# Mutating a minibinder against a CheW-like domain

The target is a CheW-like domain-containing protein from Thermodesulfobacteriota.

Target sequence: MKSTLTRATRANPGEKQTDDNRTHRYCTFRLSGRLFGVDIRDVKEINTEINITPIFHAPREIKGYINIRGQIYLLFDLRALFSLPEKDIDKDSRVVLFMPEIGNLCGILVDSIEDVITVDENLIENRRRQEREAPDGIERRNVDIGEGVCKLKDELLIILNAERLVRSIGSAGKLQYKA

Starting minibinder: MRERVELIREFRAPSGERKLMHLVIDRETDTGVVTDLLTGKRRHMPRSQADEQLKAVLQLMSYFN

Co-folded model of the target and the binder:
């Protein structure tokens, strides 16, 4: 009780949050029933036609690729990355493609897309500083791609950093090219 | 002129599982074959599919410099 009141009554040092400048918009999606989000500015597009071709003998964190208008997009399997149970692709499944700044023609497969959620920055608890607040659905506790969590009315929104997510794939395995 | 493309790649899963991929694309016969050299399992495919596999593997490598 007392610690919550202390945090609630202290204004952020030297700052008044203006709603327009200190809000973040997240593209939200489901994985194994849990709600995740990435900054909407990191999302290039969301595809409903899912014709994923496996990359034979790739690590299971690499779901495969899709060919969109002649371009190959690599798709990462977040369920494998988070050690979640496997799930077959169904009609609700979606592919979220990232902007080029995030990664070279890549994206993720998600169970479903939810609404875009606007969140005041002050409502986001910084996960990198508070390790003991790791999402319950991610048992590994060493998920290095999270940015924070936000309490919504009925659930937690787990906020992921798209760039760090993509980089974690490269750290999980090594690939050598020989032509 | 390239008539034949050959690629060998190692993959390591976080679980410790190891894959050693061998991809051969033969442009005169319009075919491709990918083999896991550790198990001997092979998959034959038309060249167009093998070309896509090659592009995808090369793209994946861009994340490792």

Every structure and binding effect described here is a computational prediction, not a measurement.

## 1. K41E

Binder K41, on strand 4, only grazes target H57. Swapping it for glutamate leaves computed binding about the same.

E41 rests against H57 and hydrogen bonds to it through the backbone. That bond needs no particular side chain, which may explain why reversing the charge matters so little. The starting sequence remains the working design.

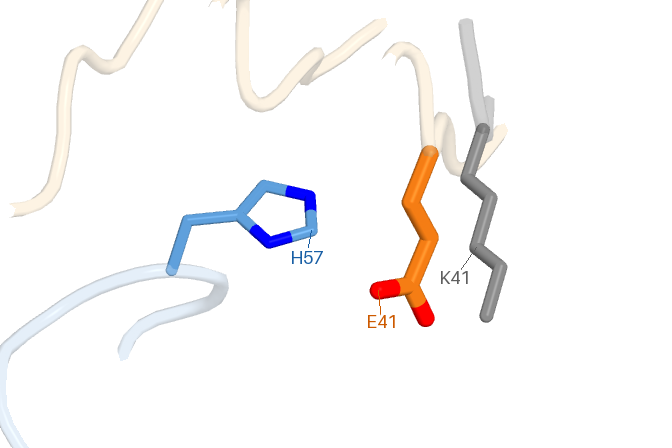
K41E beside target H57, with the old side chain in gray, the new one in orange and the target in blue. Each close-up shows one of several predicted models, with close polar atoms joined by dashes; the text follows the consensus of the predictions, so the two can differ.

## 2. F11K and E52R

F11, on binder strand 1, lies against target P59, while E52, on the helix, hydrogen bonds to target Y65 and N67 and leans on Y65. The variant comes out behind in the prediction and is dropped.

It has no reliable binding pose to inspect. Lysine may be a poor substitute for a ring against proline, or arginine may not suit the Y65 site, but the pair cannot separate these ideas.

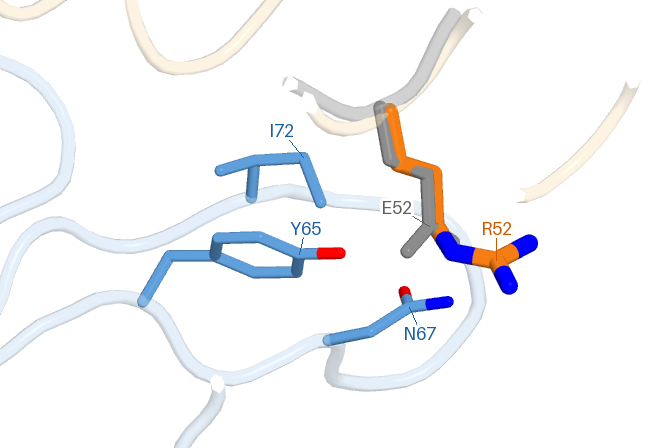
E52R with target Y65, N67 and I72.

## 3. A13M and Q59L

Binder A13, on strand 1, hardly reaches target P59. Q59, on the helix, contacts target I72 and L74 and hydrogen bonds to the backbone of I72 and L105. Computed binding goes up, and this becomes the working design.

M13 extends to P59 and E61, and L59 settles against Y73, L74, N104 and L105. Added nonpolar contact plausibly outweighs the lost hydrogen bonds, though either mutation could be responsible.

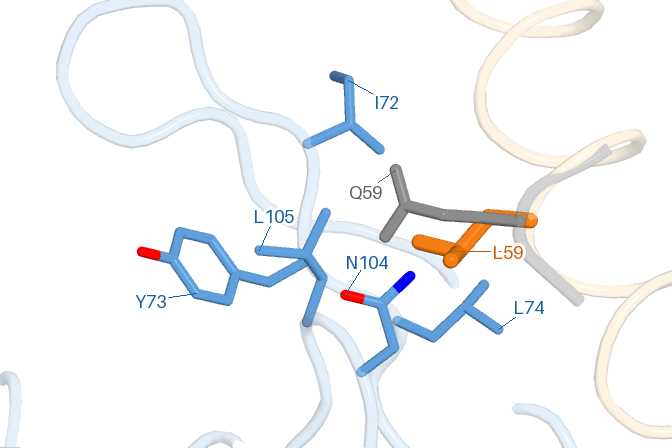
Q59L among target I72, Y73, L74, N104 and L105.

## 4. R42A and A56L

R42, on binder strand 4, has no consistent target contact, whereas A56, on the helix, sits against target I55 and Y65. The pair is predicted to weaken binding and is not kept.

No dependable pose emerges. A56L is the likelier cause, since leucine needs much more room than a methyl group, but losing R42 could also affect the binder's own fold.

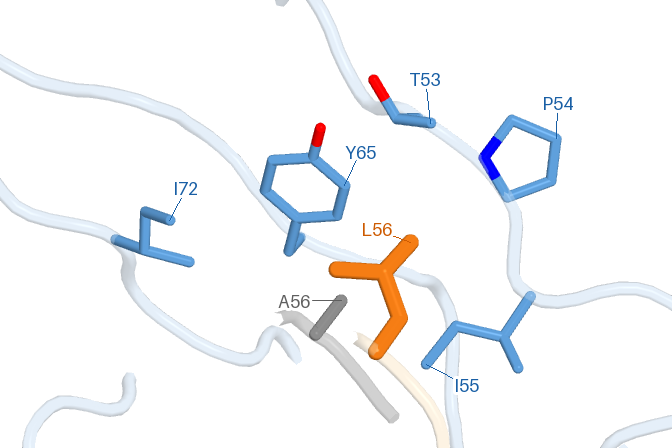
A56L with target T53, P54, I55, Y65 and I72.

## 5. E10K and A56G

Binder E10, on strand 1, touches target Y177, and A56 is again the residue facing I55 and Y65. This variant also falls behind in the prediction, so the working design stands.

Its placement on the target is uncertain. Glycine removes the methyl contact and tends to destabilize helices, which would fit a site that wants something small but still needs filling. The charge reversal at position 10 may contribute too.

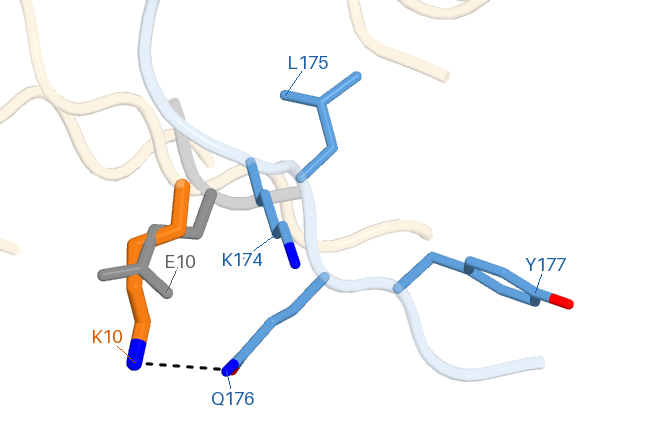
E10K near target K174, L175, Q176 and Y177.

## 6. E52I and A56V

These helix positions are a turn apart: E52 hydrogen bonds to target Y65 and N67 and contacts Y65 and I72, while A56 meets I55 and Y65. Computed binding goes down, and both mutations are discarded.

Again the complex cannot be modelled with confidence. Both replacements are beta-branched, which is awkward in a helix. Isoleucine also gives up the hydrogen bonds, and valine may crowd I55 and Y65.

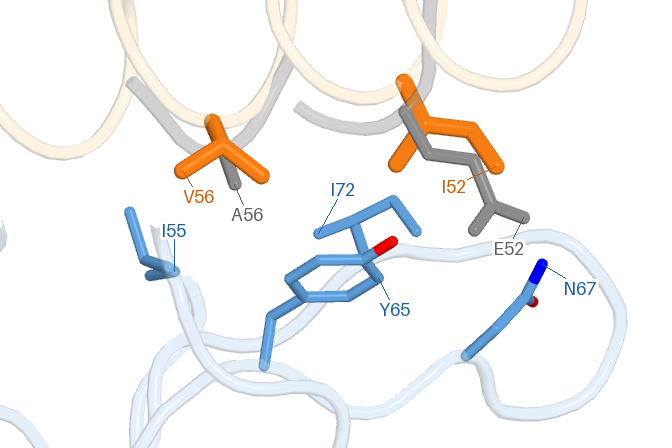
A56V and E52I facing target I55, Y65, N67 and I72.

## 7. V34N and R43N

On binder strand 3, V34 contacts target F56 and H57, and on strand 4, R43 lies against F56. Together the mutations are predicted to strengthen binding, and the working design takes both.

The asparagines preserve those contacts. N34 adds hydrogen bonds to the F56 backbone and, through its own backbone, to H57, while N43 also bonds to H57. This target loop offers polar groups alongside its rings, so short amides probably suit it, although neither is tested alone.

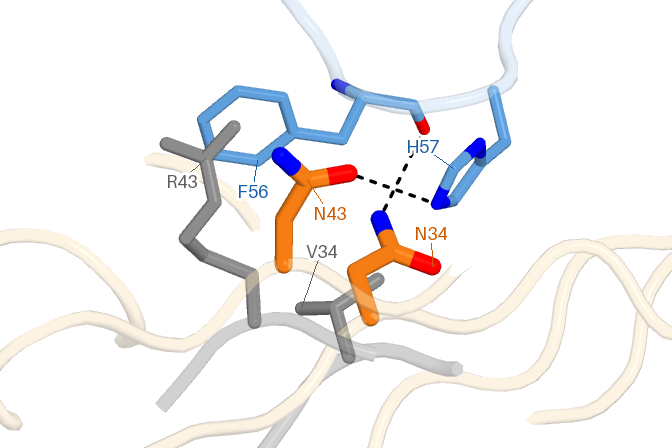
V34N and R43N around target F56 and H57.

## 8. F11V and Y63M

Binder F11 covers target P59. Y63, on the helix, nestles among target L74, F76, C106 and V166 and hydrogen bonds to the N104 backbone. Replacing both rings is predicted to diminish binding, so they stay.

The pose shifts: V11 touches Y177 instead, M63 retains only F76, and binder M13 loses P59. A flexible methionine probably fills the hydrophobic pocket less well than a ring, but the smaller residue at 11 may share the blame.

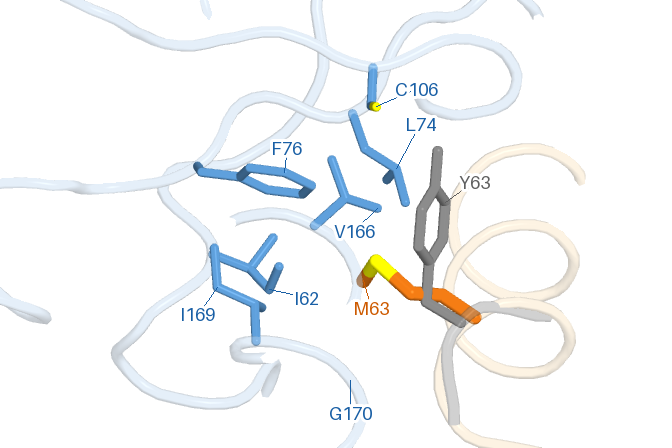
Y63M with target I62, L74, F76, C106, V166, I169 and G170.

## 9. E52Y

Binder E52 hydrogen bonds to target Y65 and N67 and rests on Y65 and I72. With tyrosine there, the prediction is essentially level, and glutamate is retained.

Y52 keeps the Y65 and I72 contacts and the bond to N67. The negative charge therefore looks dispensable, and this position can accommodate a large side chain.

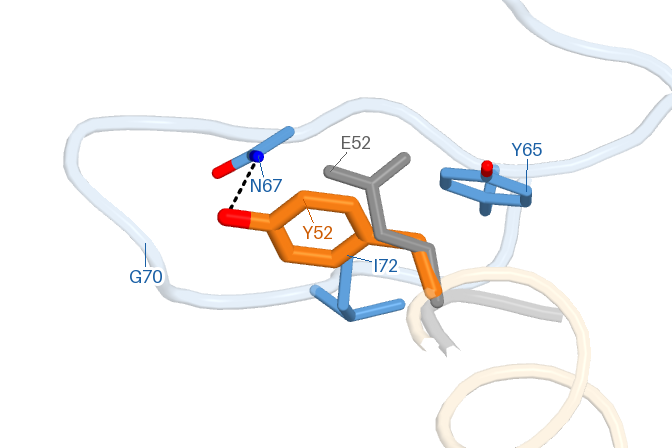
E52Y beside target Y65, N67, G70 and I72.

## 10. D36S and Y63F

D36, on binder strand 3, touches target H57, and Y63 occupies the L74, F76, C106 and V166 pocket while bonding to the N104 backbone. This variant comes out ahead in the prediction and becomes the working design.

S36 keeps the H57 contact and bonds to it through the backbone. F63 loses the hydrogen bond but holds the same pocket, also touching G103 and N104. Set beside Y63M, this suggests that the ring matters more than the hydroxyl, though the gain could come from S36.

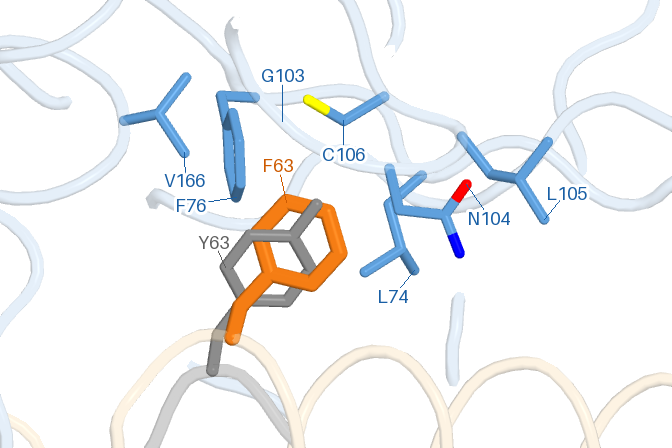
Y63F among target L74, F76, G103, N104, L105, C106 and V166.

## 11. E10D

In the current model, binder E10 lies against target A172 and G173. Shortening it to aspartate is predicted to boost binding, and the mutation is carried forward.

The pose moves, leaving D10 without a stable partner. Binder E17 gains contact with target P59 and R60, including a hydrogen bond to the R60 backbone, while binder E6 and I8 lose backbone bonds to target K178 and Q176. Any benefit seems indirect, since D10's own contacts do not explain it.

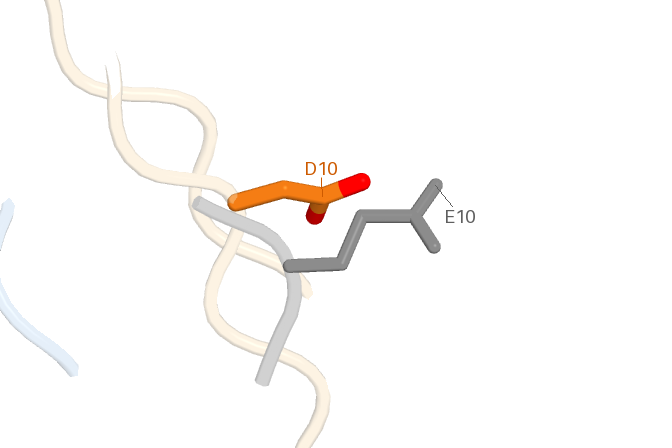
E10D, with the old binder laid onto the new pose and no target residue close enough to draw.

## 12. R12T and S15D

Binder R12, on strand 1, brushes target A172 and G173, and S15, in the following loop, skims R60 and E61. Computed binding drops, and the variant is set aside.

T12 has no lasting contact, D15 just reaches target R141, and binder E17 loses its hold on P59 and R60. The mutations may disturb the hairpin that positions E17.

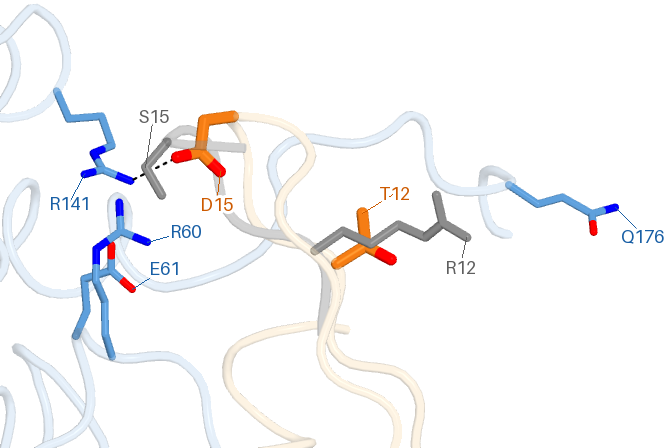
R12T and S15D with target R60, E61, R141 and Q176.

## 13. Q53G and A56K

On the binder helix, Q53 hydrogen bonds to the backbone of target P54 and F56 and touches I55, next to where A56 meets I55 and Y65. The variant comes out far behind in the prediction and is rejected.

No credible pose is found. Glycine cannot make Q53's side-chain bonds, and lysine likely forces bulk and charge into a tight spot. Every replacement of A56 has now fared badly, though always alongside another mutation.

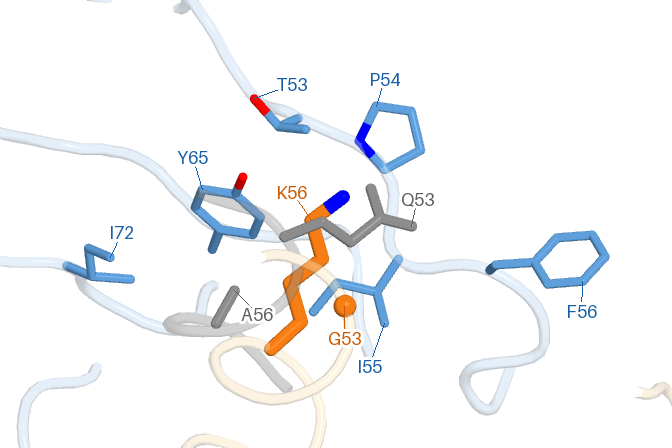
A56K and Q53G with target T53, P54, I55, F56, Y65 and I72.

## 14. S15A

Binder S15 has only glancing contact with target R60 and E61. Alanine here is predicted to weaken binding, so serine stays.

A15 makes no regular target contact, and binder E17 again loses P59 and its bond to the R60 backbone. Since this happens in both variants that replace S15, the serine may help shape the turn leading to E17.

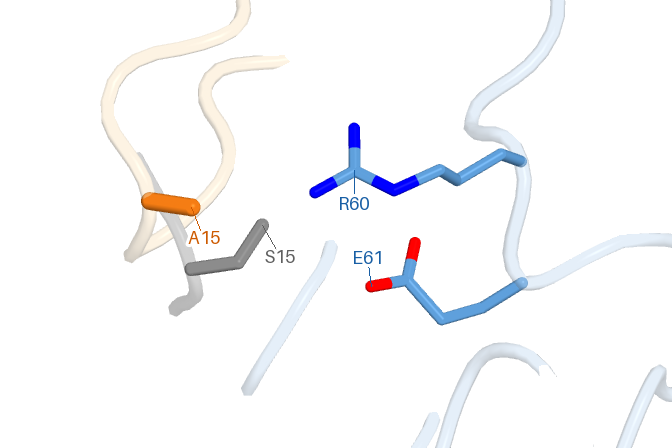
S15A near target R60 and E61.

## 15. R9A

R9, on binder strand 1, has no persistent target contact at this stage. Trimming it to alanine sends computed binding up, and A9 joins the working design.

A9 only lightly meets target L175, Q176 and Y177, but binder L7 gains Y177 and binder M61 gains L175. Removing a long, charged side chain may let this target strand settle closer.

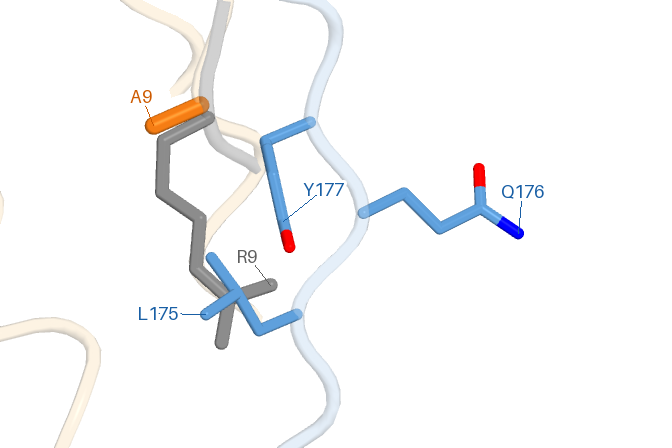
R9A beside target L175, Q176 and Y177.

## 16. I8T and D10E

In the working design, binder I8 and D10 form backbone-to-backbone hydrogen bonds with target K178 and Q176, respectively. The pair is predicted to diminish binding and is not adopted.

T8 now pairs with K174 and E10 with A172, so the strands have slipped in register, and binder E17 loses P59 and R60. The result agrees with the earlier preference for aspartate at 10, although I8T is not isolated.

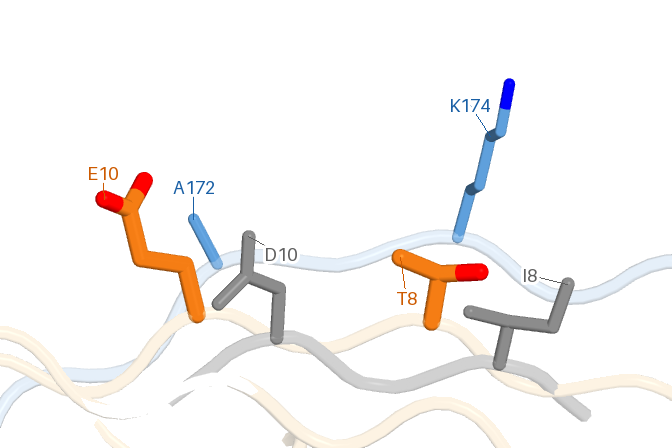
D10E and I8T with target A172 and K174, with the old binder laid onto the new pose.

## 17. P14I and K41R

Binder P14, in the loop after strand 1, touches target A172, and K41 contacts H57 and bonds to it through the backbone. Computed binding is roughly unchanged, and so is not improved enough to replace the working design.

I14 reaches V143 and I169 and pairs with the I169 backbone, while R41 keeps the H57 bond. Binder L59 loses Y73 and M61 loses L175, so gains and losses may cancel.

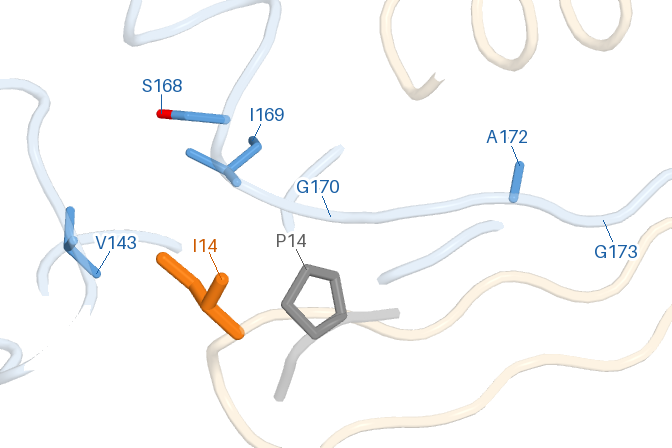
P14I with target V143, S168, I169, G170, A172 and G173.

## What this target wants from a binder

The best design overall is variant 15, carrying R9A, E10D, A13M, V34N, D36S, R43N, Q59L and Y63F. It comes out far ahead of the start in the prediction, with a confidently modelled interface.

Final sequence: MRERVELIADFRMPSGERKLMHLVIDRETDTGVNTSLLTGKRNHMPRSQADEQLKAVLLLMSFFN

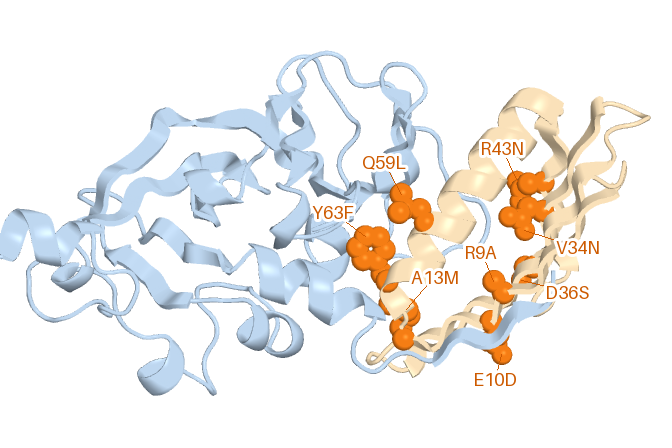
The final complex, with the target in pale blue, the binder in pale orange and the side chains that differ from the start as orange spheres.

The predictions favor a hydrophobic helix face. Binder L59 and L60 cover the area around target L74, an aromatic ring at 63 fills the L74, F76, C106 and V166 pocket, and M61 and F64 meet target L175. Earlier on the helix, alanine appears to suit position 56, and Q53 bonds to the target backbone. Position 52 accepts glutamate or tyrosine, both able to bond to target N67.

Around target F56 and H57, the favored designs use short polar side chains at binder 34, 36 and 43, while 41 tolerates either charge. Binder F11 and M13 supply nonpolar contact with target P59, and S15 seems to support E17's contact with R60. Strand 1 pairs with target K174 to K178 and does best with alanine at 9 and aspartate at 10.

The predictions argue against resizing A56, removing the rings at 11 and 63, putting glycine in the helix or replacing S15. Of these, only the S15 warning rests on a mutation made alone, and the rest are inferred from pairs.